Mutations in a minibinder against a Centruroides GSK3B-interacting protein-like target

The starting design is a 92-residue minibinder whose first two helices lie against the helical C-terminal end of a GSK3B-interacting protein-like protein from Centruroides. All structures are models, and every effect on binding is predicted from the modelled interfaces rather than measured.

Target sequence: MNNNSDQENGITWREEAESVISDVKFAVSGISISEILPLTERIVYLNIETKENRKMCLEMSPRGFRVVSESFDVIDPEHLQNTKYYETLYSLLDTHSPQYRQLFGNALVNKLSKLQC

Starting design: GKSLLEIIKEKIKKATPEQAEQILIYVAEYANKMSNLDLKEILDELKGKKFNAEIIEKNGKIIVKNDKFTLIFEKNEEGKYKATEIEIKKVQ

A model of the two together, with the target as the first chain:
Amino acid sequence: MNNNSDQENGITWREEAESVISDVKFAVSGISISEILPLTERIVYLNIETKENRKMCLEMSPRGFRVVSESFDVIDPEHLQNTKYYETLYSLLDTHSPQYRQLFGNALVNKLSKLQC
Amino acid sequence: GKSLLEIIKEKIKKATPEQAEQILIYVAEYANKMSNLDLKEILDELKGKKFNAEIIEKNGKIIVKNDKFTLIFEKNEEGKYKATEIEIKKVQ
């Protein structure tokens, strides 16, 4: 009945995904792990809507992050032929969402403004 | 207006040694989450300002350390310096 996929036995891909989601959540309109697409020990899919209202489904794997479609919960074979792997979710979002970049920069500026220089 | 890099450099210019240390720690913490932030210019600005840390460049790394912290910076694939190690030590 219970298949032990090792997703729950230590630092799993789900836990890694939840960590990066927490880091960027403030700078996107929505982000969550796909509950429709398969979750394996090597692959997690993320649904993201940017502040520009662009929807994407991403593959997260040991190779990094890539866009697999422009819809939630969908893998588009045409995207797989042309997709680029990014080392981090941050670099992917910086490329695809100017408002993500601006919001992260603003957060650092806020931290710095609390220093009395 | 001013770019993020310009804002950071201005803060460093006005900073006390303790403030410059804190600026560097915040910037190092954010660098891994901001793909466009290149720390080289920030580290060069800190070299021109005497603050309470040793700056060592060797083997393609820049190491900034004192009794409170050790930070290691390396170029990524785009040639931009990013924090690869952030160690904050407990001080007695």

From its second helix, the binder sets Ile23, Tyr26, Val27 and Tyr30 against a largely nonpolar target surface formed by Phe104, Leu108, Leu112 and Leu115. Leu4 and Lys11 reach the same surface from the first helix. At the end of the second helix, binder Lys33 forms a salt bridge with target Asp23, and in the following loop Met34 meets target Phe104 while Ser35 hydrogen-bonds to target Asp94. Mutations always refer to the binder.

Round 1. The first variant assessed is L4Y/I23L/N32R/E77L, and its predicted binding is weaker than that of the starting design. Originally, Leu4 rests on target Leu108 and Ile23 on target Leu112 and Leu115, while Asn32 grazes target Tyr90 and Glu77 lies near the like charge of target Glu87. The variant has no reliable modelled placement. Any benefit from removing that repulsion may be outweighed by reshaping the nonpolar contacts.

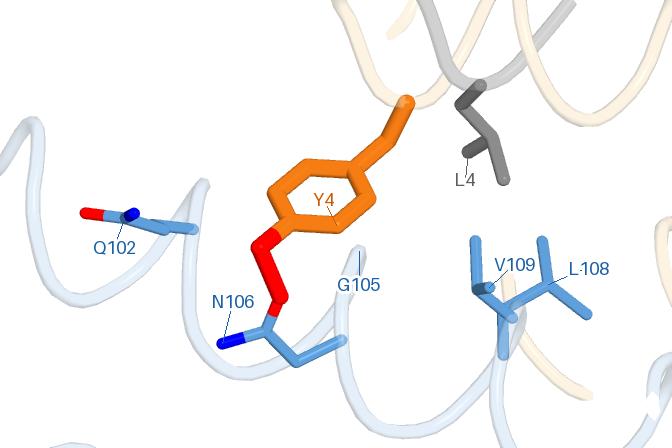
Close-up of L4Y, with the old side chain in gray, the new one in orange and target residues, including Gly105, Leu108 and Val109, in blue. Throughout, dashed lines are the polar contacts of just the one model drawn; the discussion ignores those that don't recur across predictions.

Round 2. Benchmarked against the starting design, L4A/I7M/Y26R/Y30Q ranks far lower for predicted binding. Tyr26 and Tyr30 originally cover the target from Phe104 to Leu115, with Leu4 and, marginally, Ile7 alongside. The new contacts cannot be established. Trading both aromatic rings for polar side chains probably strips cover from the target's leucines, and Arg26 would bring a positive charge near target Lys111.

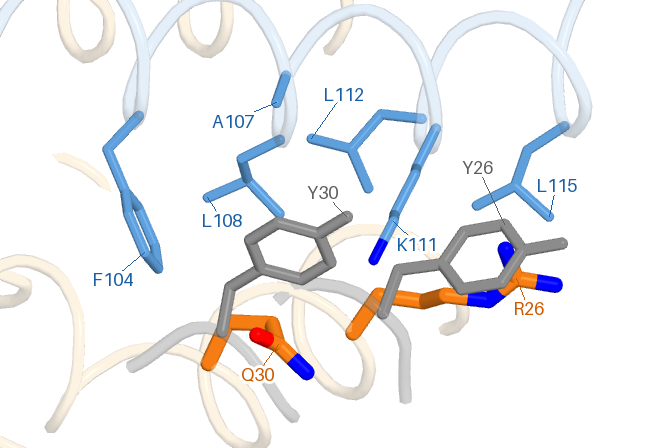
Close-up of Y26R/Y30Q with target Phe104, Leu108, Lys111, Leu112 and Leu115.

Round 3. For the binder carrying I23M, predicted association with the target is favored over the starting design. Met23 retains the contacts with target Leu112 and Leu115 and extends to Gln116. The first helix also adjusts: Ile8 meets target Leu112, Lys11 hydrogen-bonds to target Ser113, and Leu4 moves from target Leu108 to Gly105. The longer, unbranched methionine plausibly lets the helices settle more closely. This variant becomes the best design so far.

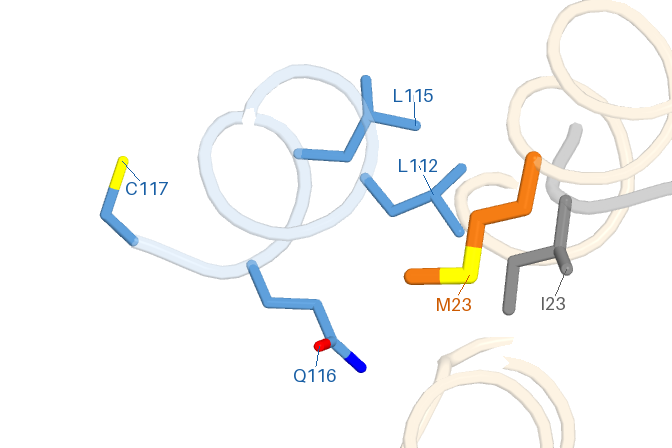
Close-up of I23M with target Leu112, Leu115, Gln116 and Cys117.

Round 4. Carrying L4M/M23V/V27F/K33R, the binder is predicted to bind worse than the best design so far. Met4 and Arg33 preserve their predecessors' contacts, including the salt bridge to target Asp23. Val23, however, reaches only target Leu112, and Phe27 merely brushes target Leu108 where valine engaged both leucines. The hydrogen bond from Lys11 to target Ser113 also disappears. Thinner packing at positions 23 and 27 is the likeliest explanation.

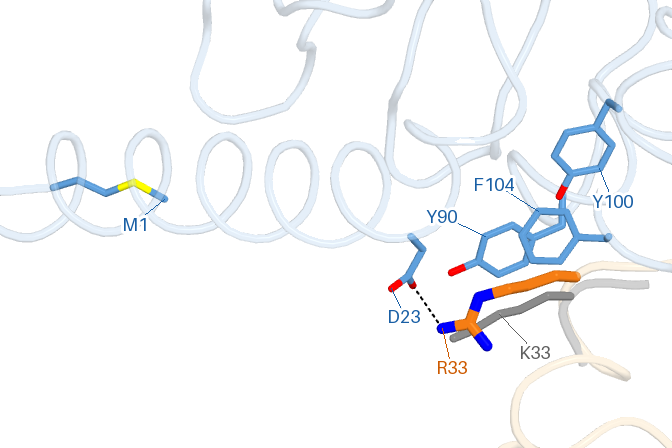
Close-up of K33R with target Asp23, Tyr90, Tyr100 and Phe104.

Round 5. Here I7A keeps predicted binding about level with the best design so far. Ile7 sits against target Val109, which the shorter alanine hardly reaches. Meanwhile Ile8 gains contact with target Leu108, and Gln19 loses its packing against target Leu115. The Val109 contact therefore appears dispensable or easily compensated. The mutation is not retained.

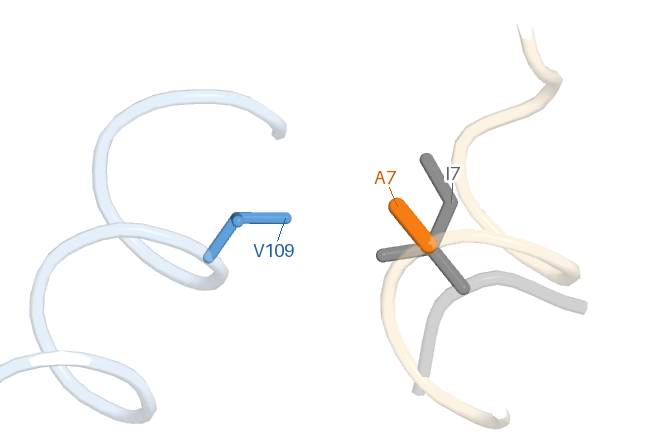
Close-up of I7A with target Val109.

Round 6. The L4D/K11R/Y26R variant is assessed next, and its predicted binding is much weaker than that of the best design so far. Before mutation, Leu4 touches target Gly105, Lys11 hydrogen-bonds to target Ser113 and Gln116, and Tyr26 spans target Lys111, Leu112 and Leu115. No dependable complex emerges. Placing charges at positions 4 and 26 probably suits this nonpolar surface poorly, although neither is tested alone.

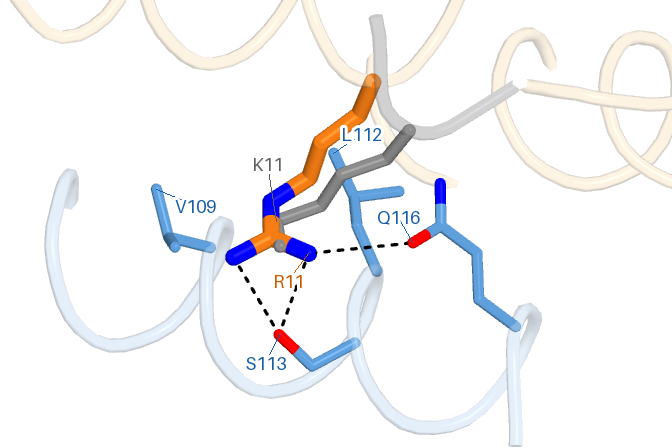
Close-up of K11R with target Val109, Leu112, Ser113 and Gln116.

Round 7. Against the best design so far, K11I/Q19V/K33E/N36H ranks far lower for predicted binding. The mutations remove the polar side chains of Lys11, which bonds to target Ser113, and Gln19, which bonds to the backbone of target Leu115. They also reverse the charge facing target Asp23, whereas Asn36 had little contact to lose. The variant's position is uncertain, but lost hydrogen bonds and a salt bridge turned repulsive could both contribute.

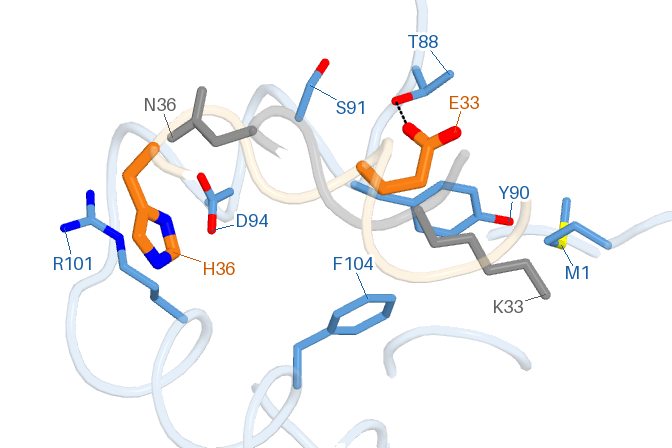
Close-up of K33E/N36H with target Tyr90, Asp94, Arg101 and Phe104.

Round 8. With G79K, predicted association with the target is on par with the best design so far. Position 79 lies in the binder's fourth strand, and neither glycine nor lysine makes lasting contact with the target. Gln19 loses its packing against target Leu115, apparently at little cost. The added charge seems too remote to matter and is not carried forward.

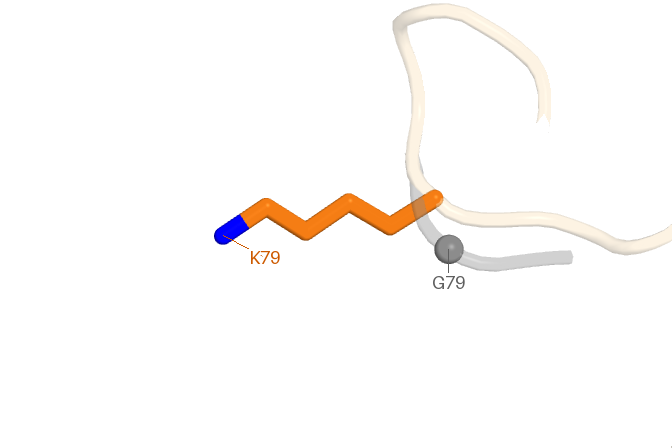
Close-up of G79K, with no target residue near enough to be drawn.

Round 9. Carrying I7F/V27P/Y30L/L37M, the binder is expected to bind far worse than the best design so far. Val27 had rested on target Leu108 and Leu112, and Tyr30 on the stretch from Phe104 to Lys111; Ile7 and Leu37 are more peripheral. The variant cannot be placed with confidence. Proline lacks the backbone hydrogen a helix needs and may distort the main binding helix, while leucine offers less surface than tyrosine.

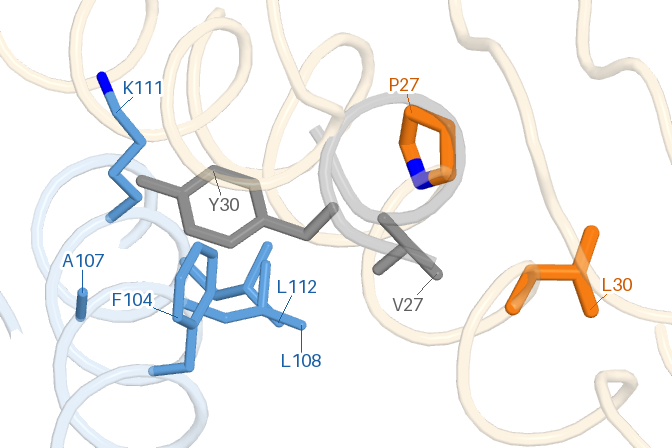
Close-up of V27P/Y30L, laid onto the earlier design's pose, with target Phe104, Leu108, Lys111 and Leu112.

Round 10. Here I7L/M23I/M34F sharply lowers predicted binding relative to the best design so far. Ile7 had contacted target Val109, Met23 target Leu112, Leu115 and Gln116, and Met34 target Phe104. The modelling leaves their replacements' contacts unresolved. Restoring Ile23 presumably forfeits the gain of round 3, and a rigid ring at position 34 may crowd target Phe104.

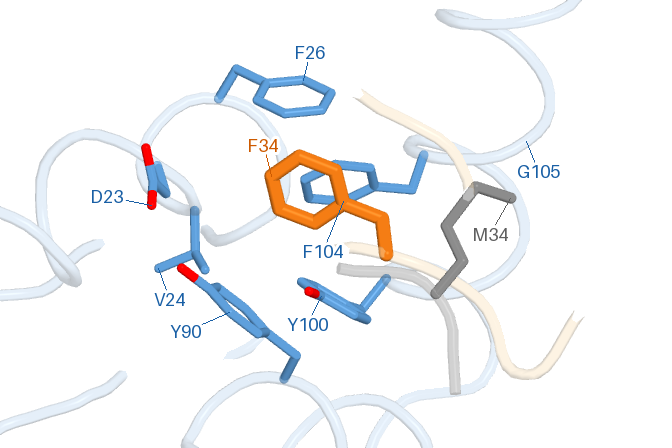
Close-up of M34F, laid onto the earlier design's pose, with target Tyr90, Tyr100, Phe104 and Gly105.

Round 11. For the L5Q/S35R/I72V/N76D variant, computed binding is stronger than that of the best design so far. Only position 35 contacts the target consistently: serine hydrogen-bonds to target Asp94, and arginine stays against that residue with a backbone hydrogen bond. Ile8 gains target Leu108, while Val27 loses its leucine contacts and Lys33 packs less closely on target Asp23. A positive charge near Asp94 may help, but the contacts do not single out a cause. All four mutations are carried forward.

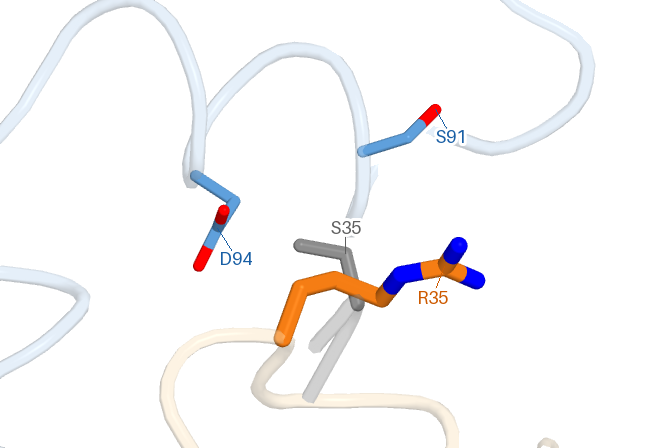
Close-up of S35R with target Ser91 and Asp94.

Round 12. Benchmarked against the new best design so far, M23W ranks far lower for predicted binding. Met23 sits against target Leu112 and Gln116, whereas the tryptophan variant finds no well-defined binding position. Because this is the only mutation, the loss traces to position 23, where the broad, rigid indole is probably too large.

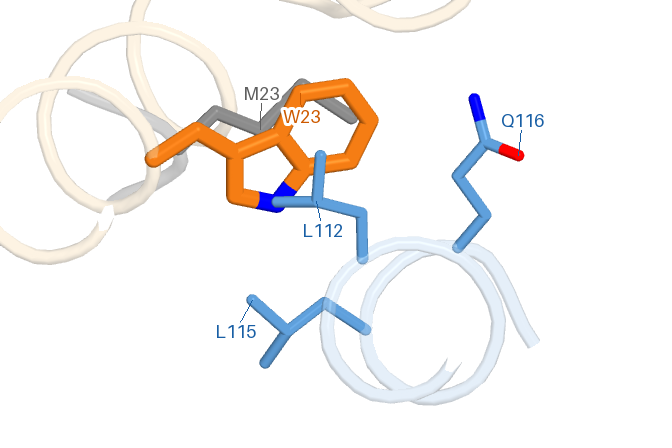
Close-up of M23W with target Leu112, Leu115 and Gln116.

Round 13. For the binder carrying Y26F/K33E/M34R, predicted association is strongly disfavored relative to the best design so far. Tyr26 had covered target Lys111, Leu112 and Leu115, Lys33 had paired with target Asp23, and Met34 had lain against target Phe104, Gly105 and Leu108. No trustworthy arrangement results. Phenylalanine preserves the ring at position 26, so suspicion falls more on the charge reversal, shared with round 7, and on arginine entering a nonpolar site.

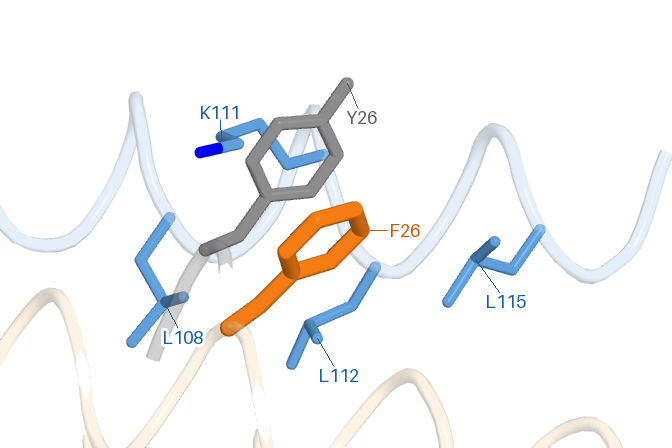
Close-up of Y26F with target Leu108, Lys111, Leu112 and Leu115.

Round 14. Carrying M23F, the binder is predicted to bind worse than the best design so far. Phe23 keeps methionine's contacts with target Leu112 and Gln116 and also touches Leu115, so lost contact does not explain the decline. Taken with the tryptophan result, this suggests that the site accommodates a flexible chain more comfortably than a ring.

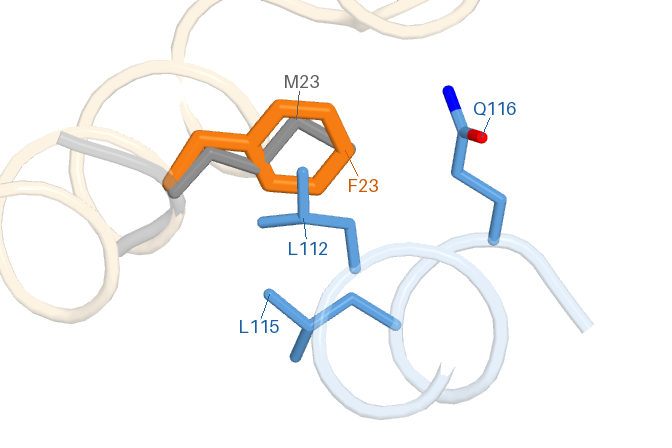
Close-up of M23F with target Leu112, Leu115 and Gln116.

Round 15. Here I8K/N32Q/N36L/L37A lowers predicted binding relative to the best design so far. Ile8 nestles against target Leu108 and Leu112, which Lys8 only skims. Position 32 remains marginal, and positions 36 and 37 lose their faint contacts. Among other shifts, Glu29 gains a salt bridge with target Lys111, while Tyr30 loses target Ala107 and Lys111. Poorer nonpolar packing at position 8 is a plausible cause.

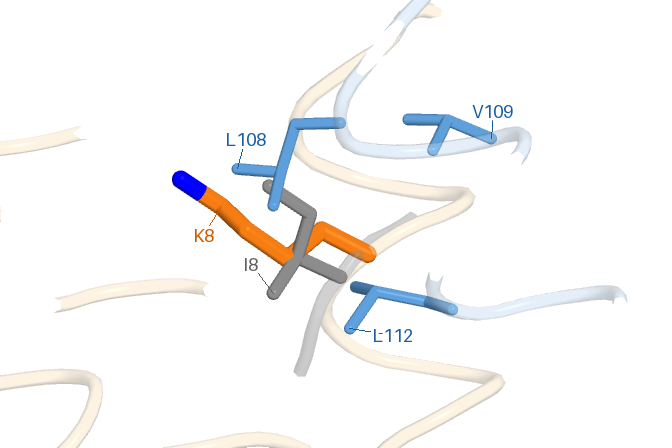
Close-up of I8K with target Leu108, Val109 and Leu112.

Round 16. The variant assessed here is N36G/E74S/E87K, and its predicted binding is stronger than that of the best design so far. Asn36 had grazed target Arg101; Gly36 makes no persistent contact, nor do strand positions 74 and 87 before or after mutation. Nearby, Met34 gains target Asp94, Tyr100 and Arg101, although Tyr30 loses target Ala107 and Lys111, and Lys33 its backbone hydrogen bond to target Tyr100. Glycine may let the loop settle differently, and removing negative charge may also help, but these effects are not separated. The mutations are retained.

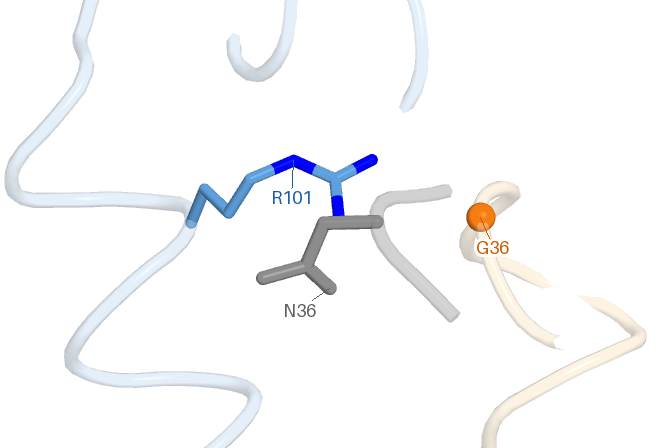
Close-up of N36G with target Arg101.

The round 16 variant is the best overall, with predicted binding far above the starting design and a confidently modelled interface. It carries L5Q/I23M/S35R/N36G/I72V/E74S/N76D/E87K.

Final design: GKSLQEIIKEKIKKATPEQAEQMLIYVAEYANKMRGLDLKEILDELKGKKFNAEIIEKNGKIIVKNDKFTLVFSKDEEGKYKATEIKIKKVQ

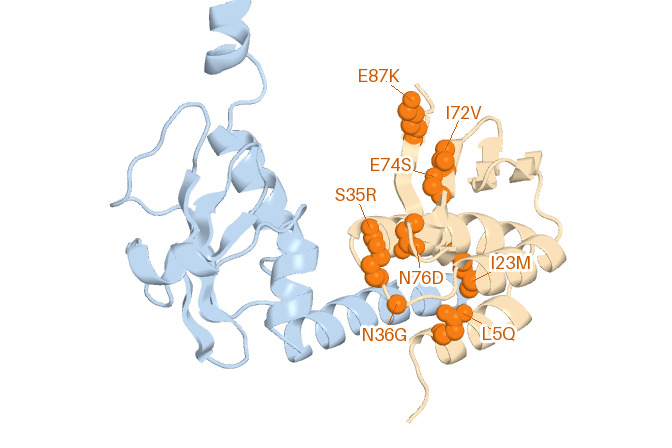
The whole final complex, with the target in pale blue, the binder in pale orange and side chains that differ from the start as orange spheres.

The predictions favor a binder that covers target Phe104, Leu108, Leu112 and Leu115 with well-fitted nonpolar side chains. The clearest preference is at binder position 23, where methionine outperforms isoleucine, phenylalanine and tryptophan, while position 7 tolerates alanine. Evidence from combined mutations is less direct, but supports aromatic residues at 26 and 30, aliphatic residues at 4 and 8, and flexible Met34 against target Tyr100 and Phe104.

Around this core, the favored designs keep a positive charge at position 33 for target Asp23, Lys11 for target Ser113, and Gln19 for the backbone of target Leu115. Arg35, whose backbone finally bonds to target Arg101, and Gly36 accompany predicted gains without being individually established. The predictions argue against bulky rings at 23 and, more tentatively, against an acid at 33, charges on the nonpolar face and proline within the second helix.